# Binding YdfG: a minibinder and its variants

Target, the NADP-dependent 3-hydroxy acid dehydrogenase YdfG from Gammaproteobacteria: MNILITGATSGIGEQLAIKYAQQGNTVIACGRNLEKLAELEKHTNIKACQFDATDLKDIKQATLGFTAFDKVILNAGNCEYVDDARNFDSALFERVISVNLLAMGYCLEALLPKISTGGQLVLVSSSVTYLPLPRSEAYGASKAGVSYLAKSLAIDLNDVDVTLVHPGFVKTPLTDKNDFPMPMAVTATEAADYMIKGINKRRKEVHFPYRFTLILKALRILPLPLWLRLAKGLAR

Starting binder, 72 residues: QRPLLTFFAGSPEDAKKNEEAMEAFEADPEAYVAGDDDDGEDGEEERRAPIFHLYHFFFFARLFSKLDRLLA

The predicted pose of the binder on its target:
């Protein structure tokens, strides 16, 4: 199959590109980092595609030579936090919305027409959308927008299956420096395995790990006033 | 007894390690995870993700501790 992946130069996206290529698929690995893309292109069946996802013209130009995708996985995003809500940083807010949400719209304009009938669109959101968390004003808003977008597309598209992904905690090299356990977190490799399984089954929603995301789904049943009573004072 | 916090952390011993890590992180989050130069595709974003991740991890540790007290 022909598979396009954004945010392919690190983390989950990198593991998805490698794993799908190892299964015999042709993978178009997209990102900004030319050095990382060159490393990925050393893999059989991976082709590099460099573009800035916040620039629609760049996306269109970079993807002119690719057509007839079986899967498009929109995984690119950033993860900035609001440090002091009373001194709100609108430039931070704009950056997060631009990368995580507006870029999705640009990618859809450029790439959705290139998905074959019976193909699949995958949008990567976050389990942060299940339950409002501290410091998540920009990130959570952006990912809530992605989740809504995916659900509306699933209603409107008859010839393309839509899969919405809500990852939980994914380990980073920096969190591995500290000697304390994070049993609710998964590695990027494990996250990619969860996603491939759910994507290949054409599931409407993929969320993981279940031991964490199901807890969040249970807690989101709470009325907002009760959730706020529980959550206030826990943030630092 | 702290069953929810122990479940979240994995063991009573790991819950104690998590509390100690939380105190160090809260004292200086940037110093706790920093020390790297710009080394990524979007270097600033890659450094901020670990801090953001830890803020949420410790939020849930505190939430489970609060729920243990409320359910006791």
């Amino acid at each position: 199959m022909n598979i396009l992946i954004t945010g392919a130069t690190s983390g989950i996206g990198e593991q998805l590109a490698i794993k799908y290529a190892q299964q015999g698929n042709t993978v178009i690995a997209c990102g900004r980092n030319l050095e990382k893309l060159a490393e990925l292109e050393k893999h059989t069946n991976i082709k590099a595609c460099q573009f800035d996802a916040t620039d629609l013209k760049d996306i269109k130009q970079a993807t002119l030579g690719f057509t007839a995708f079986d899967k498009v996985i929109l995984n690119a995003g950033n993860c900035e936090y609001v440090d002091d809500a009373r001194n709100f940083d609108s430039a931070l807010f704009e950056r997060v919305i631009s990368v995580n949400l507006l870029a999705m719209g640009y990618c859809l304009e450029a790439l959705l027409p290139k998905i074959s009938t019976g193909g699949q669109l995958v949008l990567v959101s976050s389990s942060v959308t299940y339950l409002p968390l501290p410091r998540s004003e920009a990130y959570g808003a952006s990912k809530a927008g992605v989740s809504y977008l995916a659900k509306s597309l699933a209603i409107d598209l008859n010839d393309v299956d839509v899969t919405l992904v809500h990852p939980g905690f994914v380990k980073t090299p920096l969190t591995d420096k500290n000697d304390f356990p994070m049993p609710m977190a998964v590695t990027a490799t494990e996250a990619a395995d969860y996603m491939i399984k759910g994507i290949n089954k054409r599931r409407k929603e993929v969320h993981f790990p279940y031991r964490f995301t199901l807890i969040l789904k249970a807690l989101r049943i709470l009325p907002l006033p009760l959730w706020l009573r529980l959550a206030k004072g826990l943030a630092r | 007894q702290r069953p929810l916090l122990t479940f979240f952390a994995g063991s009573p011993e790991d819950a104690k390690k998590n509390e100690e890590a939380m105190e160090a992180f809260e004292a200086d989050p940037e110093a706790y995870v920093a020390g790297d130069d710009d080394d990524g595709e979007d270097g600033e974003e890659e450094r901020r993700a670990p801090i953001f991740h830890l803020y949420h991890f410790f939020f849930f540790a505190r939430l489970f501790s609060k729920l243990d007290r409320l359910l006791a």

The site includes target loops around Y81, L133, F169, F180 and L234, and helices bearing F212, L216 and W227. The binder meets it mainly through helix 4. All structures and outcomes here are computed, and none has been checked by experiment.

Each trial mutates the reference, meaning the best binder so far. Mutated positions always belong to the binder.

## Trial 1: E to D at position 44, I to M at 51, L to R at 54

Does predicted binding get better or worse with these mutations?

Result: Worse, most likely. In helix 4 of the reference, I51 rests on target Y81 and L54 on target T175 and F180, while E44 has no steady partner. The variant cannot be placed reliably. A charged arginine may suit the F180 surface poorly, but no mutation is tested alone.

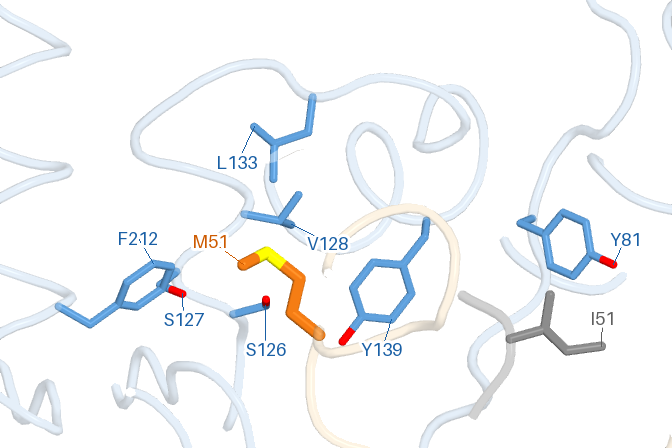
I to M at position 51, overlaid on the reference pose near target Y81, with the old side chain gray, the new orange and target residues blue. Dashes in these pictures mark polar contacts in a single prediction; only those that persist from model to model count as bonds in the text.

## Trial 2: H to Q at position 53

What happens to binding when the binder carries this glutamine?

Result: Predicted binding improves, and the variant becomes the reference. H53, in helix 4, only grazes target F169 and V170. Glutamine lies against F169 and hydrogen-bonds to the V170 backbone, suggesting that its flexible amide reaches a loop atom the rigid ring cannot.

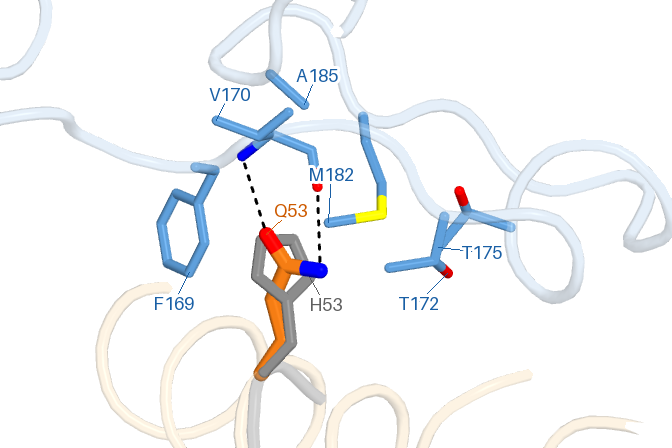
H to Q at position 53, with target F169 and V170.

## Trial 3: Y to F at position 32

Does removing this hydroxyl improve or worsen binding?

Result: Neither; the prediction looks neutral, and the reference stays. Y32, in helix 3, skims target L174 and N178. Phenylalanine settles against target N178 and F180, and its backbone hydrogen-bonds to N178, yet the added contacts bring no clear gain.

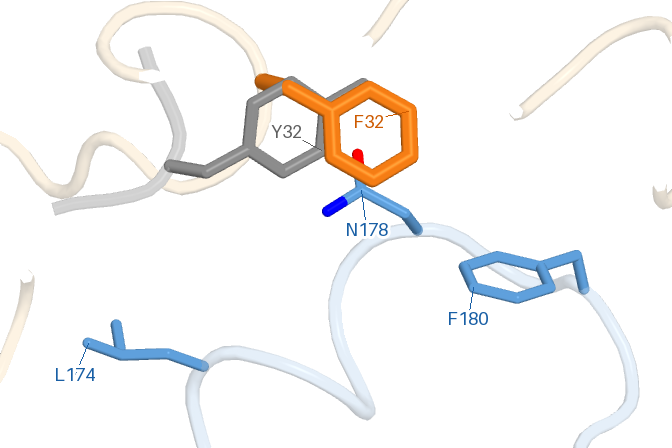
Y to F at position 32, with target L174, N178 and F180.

## Trial 4: L to Q at position 54, R to Y at 62, L to E at 63

Is this combination a help, a hindrance or neither?

Result: A large predicted hindrance. In helix 4, L54 touches target F180 and M182, L63 touches target W227 and L234, and R62 hydrogen-bonds to the L234 backbone. The variant has no dependable bound structure. Putting polar groups against two hydrophobic patches is a plausible cause, though the blame cannot be divided.

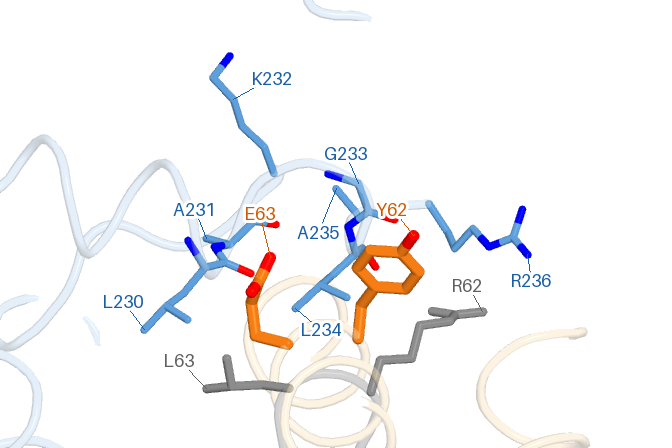
R to Y at position 62 and L to E at 63, overlaid on the reference pose near target L230, L234 and R236.

## Trial 5: F to Y at position 57

Is this variant predicted to improve on the reference?

Result: Yes, and it becomes the new reference. Tyrosine keeps this helix 4 ring's contacts with target F169, F180 and M182, and adds both packing and a hydrogen bond to the backbone at target M184. The hydroxyl probably supplies that bond without sacrificing the aromatic fit.

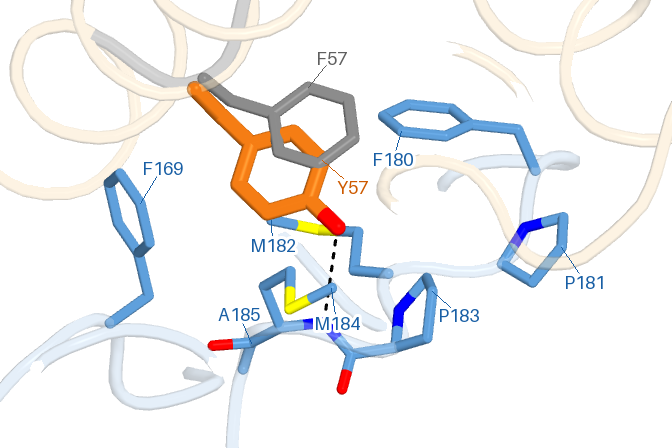
F to Y at position 57, with target F169, F180, M182 and M184.

## Trial 6: H to I at position 56

Does isoleucine reduce the binder's hold on the target?

Result: No, the predicted hold is about the same, and H56 stays. This helix 4 histidine hydrogen-bonds to target S136 and the P134 backbone. Isoleucine loses both bonds but fits against target L133, P134 and F169, so hydrophobic contact may compensate.

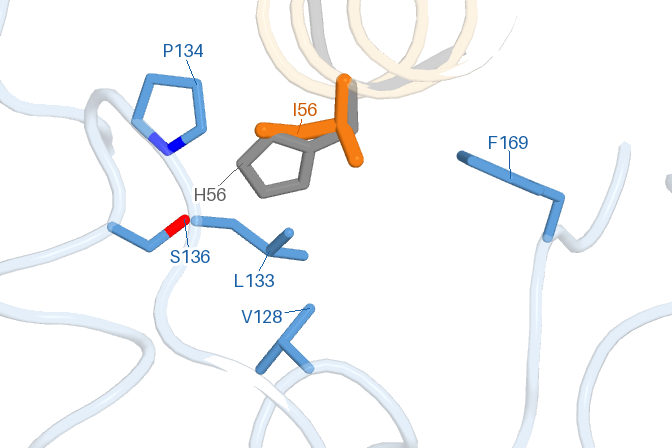
H to I at position 56, with target L133, P134, S136 and F169.

## Trial 7: K to L at position 66

Does predicted binding get better or worse with leucine here?

Result: Most likely neither, so K66 stays. Late in helix 4, lysine hydrogen-bonds to the backbone of target R229 and L230. Leucine keeps only the contact with target L234, suggesting that those bonds add little net benefit.

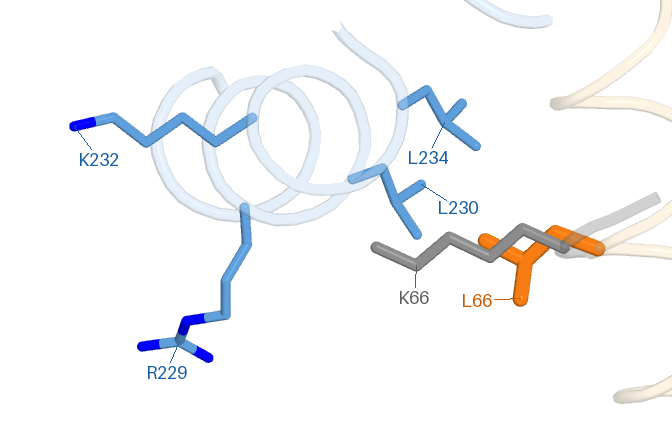
K to L at position 66, with target R229, L230 and L234.

## Trial 8: F to M at position 59

What happens to binding when methionine replaces this ring?

Result: Predicted binding deteriorates. From helix 4, F59 spans target L133, P134, W227, A231 and L234; methionine reaches only P134. Binder H56 and R62 also lose hydrogen bonds. A slim, flexible chain apparently cannot fill the space the broad ring occupies.

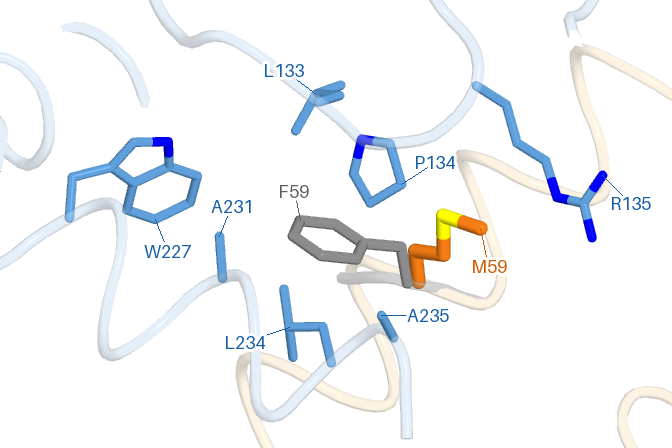
F to M at position 59, with target L133, P134, W227 and L234.

## Trial 9: F to L at position 7

Does this smaller side chain improve or worsen binding?

Result: Neither, by prediction, and F7 stays. The helix 1 ring lies on target M184 and I215, whereas leucine merely brushes M184. New contacts elsewhere, including a salt bridge from binder R48 to target E80, may offset the loss.

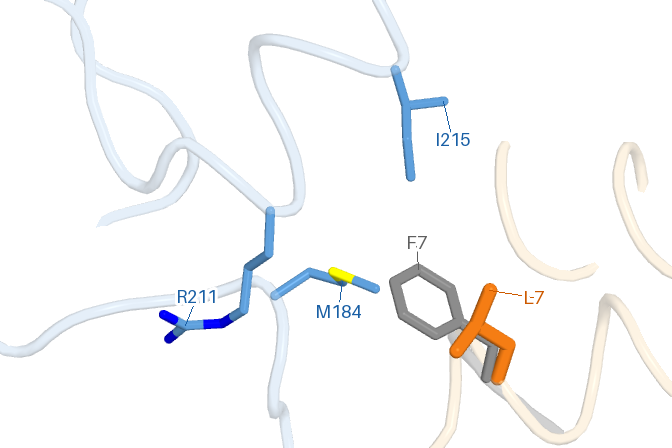
F to L at position 7, with target M184, R211 and I215.

## Trial 10: N to I at position 18, Y to F at 32, P to A at 50

What is your verdict on these mutations: help, hindrance or neither?

Result: A predicted help, and all three enter the reference. In helix 2, N18 hardly reaches target F180, while isoleucine rests on target P181. F32 engages target N178 and F180, and A50 keeps proline's contact with target L174.

Better coverage of the loop may contribute, as may alanine's greater ease in a helix. The mutation at 32 is neutral alone in trial 3 and the others are not isolated, so the credit belongs to the set.

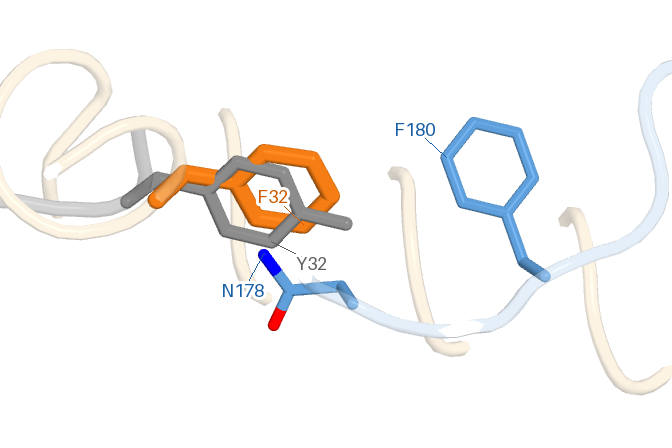
Y to F at position 32, with target N178 and F180.

## Trial 11: F to L at position 60

Is this leucine variant predicted to surpass the reference?

Result: No, it is a step backward. F60, in helix 4, nestles among target L133, F169, F212 and L216. Leucine loses L133, and binder H56 and Y57 lose hydrogen bonds. The smaller side chain probably underfills this hydrophobic pocket.

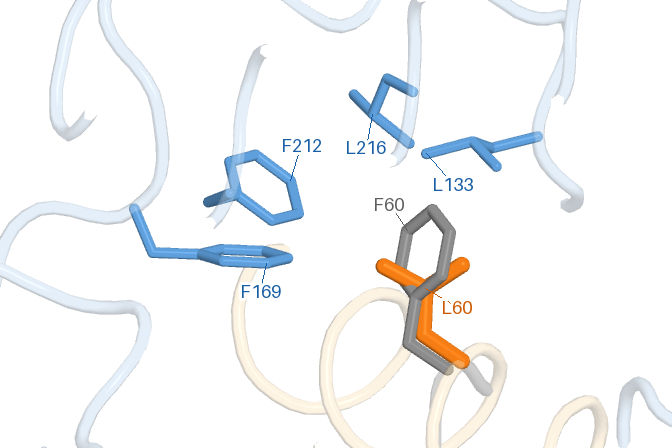
F to L at position 60, with target L133, F169, F212 and L216.

## Trial 12: F to R at position 8

Does arginine loosen the binder's hold?

Result: Yes, the predicted hold is reduced. Either residue touches target M184 from helix 1, so that contact alone does not explain it. Charge may be unwelcome beside methionine, and other contacts shift: binder F7 leaves target I215, and binder L54 leaves target F180.

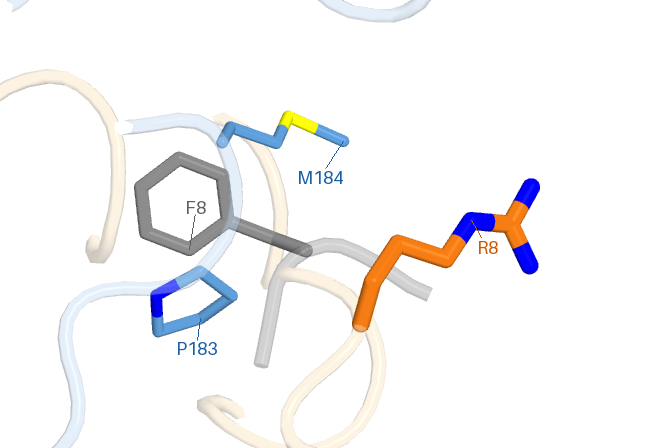
F to R at position 8, with target P183 and M184.

## Trial 13: D to L at position 42, A to S at 50, F to L at 52

Is binding expected to get better or worse with these helix 4 mutations?

Result: Most likely neither, and none is kept. L42 gives up aspartate's hydrogen bond to target N33 and salt bridge with target K36. S50 adds a hydrogen bond to target T172, while L52 retains target C79, Y81, R135 and Y139 but loses S136. The effects may cancel, or each may be small.

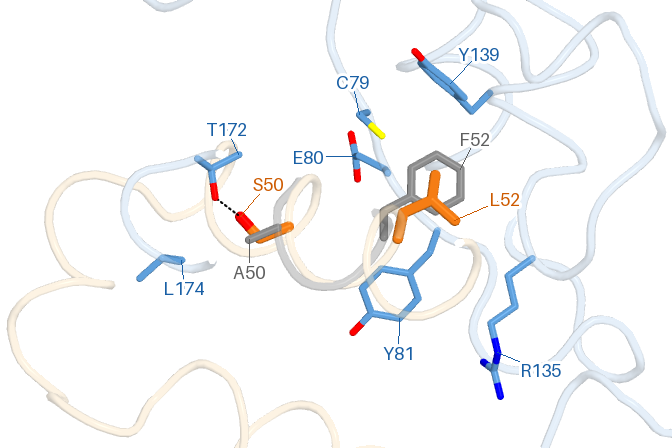
A to S at position 50 and F to L at 52, with target Y81, Y139, T172 and L174.

## Trial 14: V to I at position 33

What happens to binding with this slightly longer side chain?

Result: Predicted binding stays level, and V33 remains. Valine, in helix 3, skims target L174; isoleucine also grazes target K177. The position seems too peripheral for an extra carbon to matter.

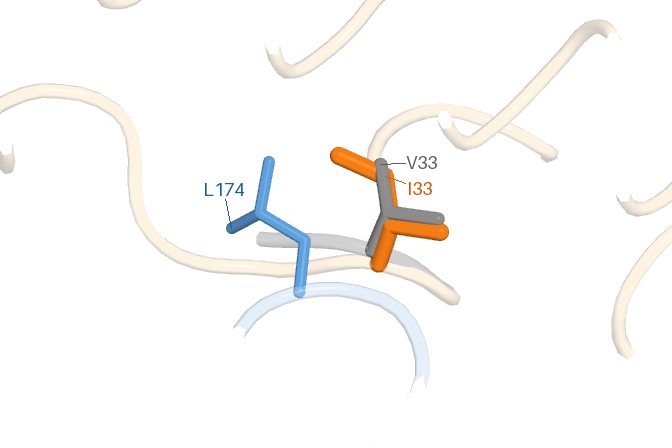
V to I at position 33, with target L174.

## Trial 15: F to N at position 60

Does asparagine improve or worsen binding?

Result: It worsens predicted binding greatly. The ring that meets target L133, F169, F212 and L216 is gone, and no reliable bound arrangement emerges. Leucine's milder penalty here suggests that losing both bulk and hydrophobicity costs more than losing bulk alone.

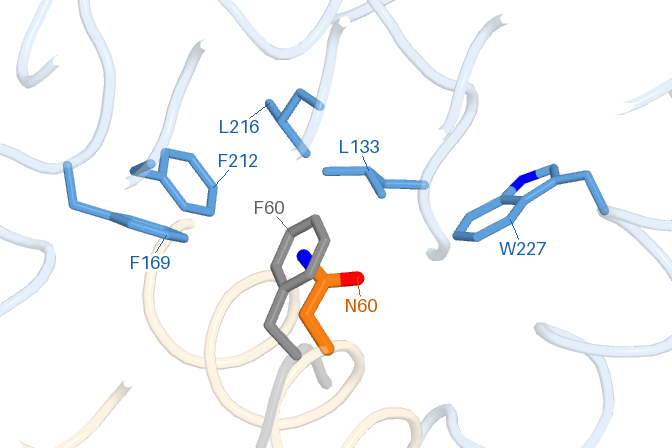
F to N at position 60, overlaid on the reference pose near target L133, F169, F212 and L216.

## Trial 16: R to Y at position 47

Is tyrosine here a help, a hindrance or neither?

Result: Neither, really, in the prediction, so R47 stays. Both side chains lean on target L174 from helix 4, suggesting that arginine's hydrocarbon stem serves about as well as a ring.

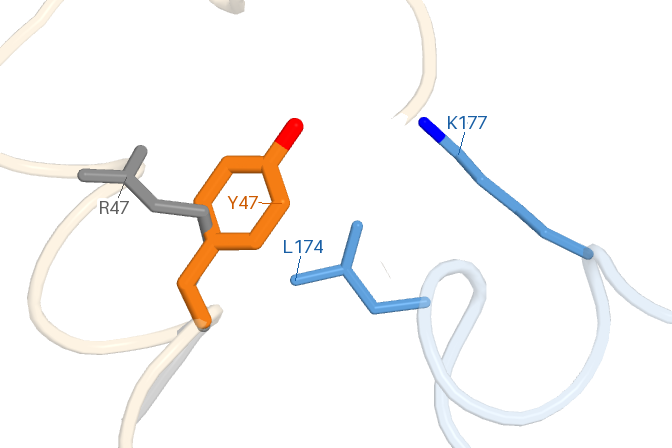
R to Y at position 47, with target L174 and K177.

## The overall best design

The trial 10 variant is predicted to bind far better than the start, with a confidently modelled interface. It carries N to I at position 18, Y to F at 32, P to A at 50, H to Q at 53 and F to Y at 57.

Final sequence: QRPLLTFFAGSPEDAKKIEEAMEAFEADPEAFVAGDDDDGEDGEEERRAAIFQLYHYFFFARLFSKLDRLLA

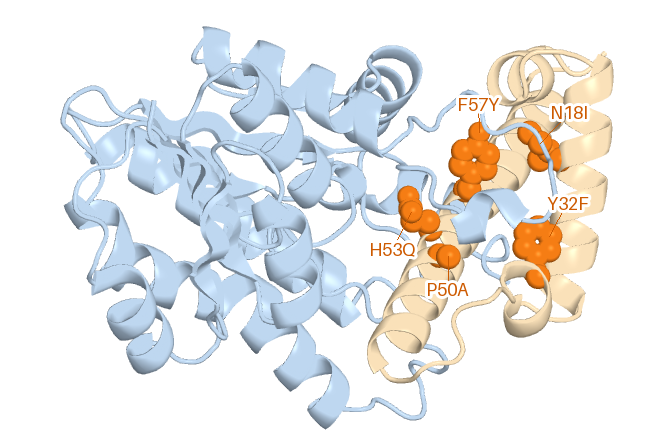
The final complex, with the target pale blue, the binder pale orange and side chains that differ from the start as orange spheres.

## What this target wants

The predictions favor large aromatic side chains on binder helix 4: F59 between target P134 and W227, and F60 against target L133, F169, F212 and L216. They also favor polar groups that reach loop backbone, with binder Q53 bonding to target V170 and binder Y57 to target M184. Binder I18, F32 and A50 are favored as a group along the target stretch from L174 to P181. Binder positions 7, 33, 47, 56 and 66 tolerate the substitutions tried, as does leucine at 52 within its combination.

The predictions argue against shrinking the rings at 59 or 60, placing arginine at 8 and, especially, putting a small polar residue at 60. Polar or charged replacements for binder L54 and L63 also look best avoided, though that evidence comes only from combined mutations.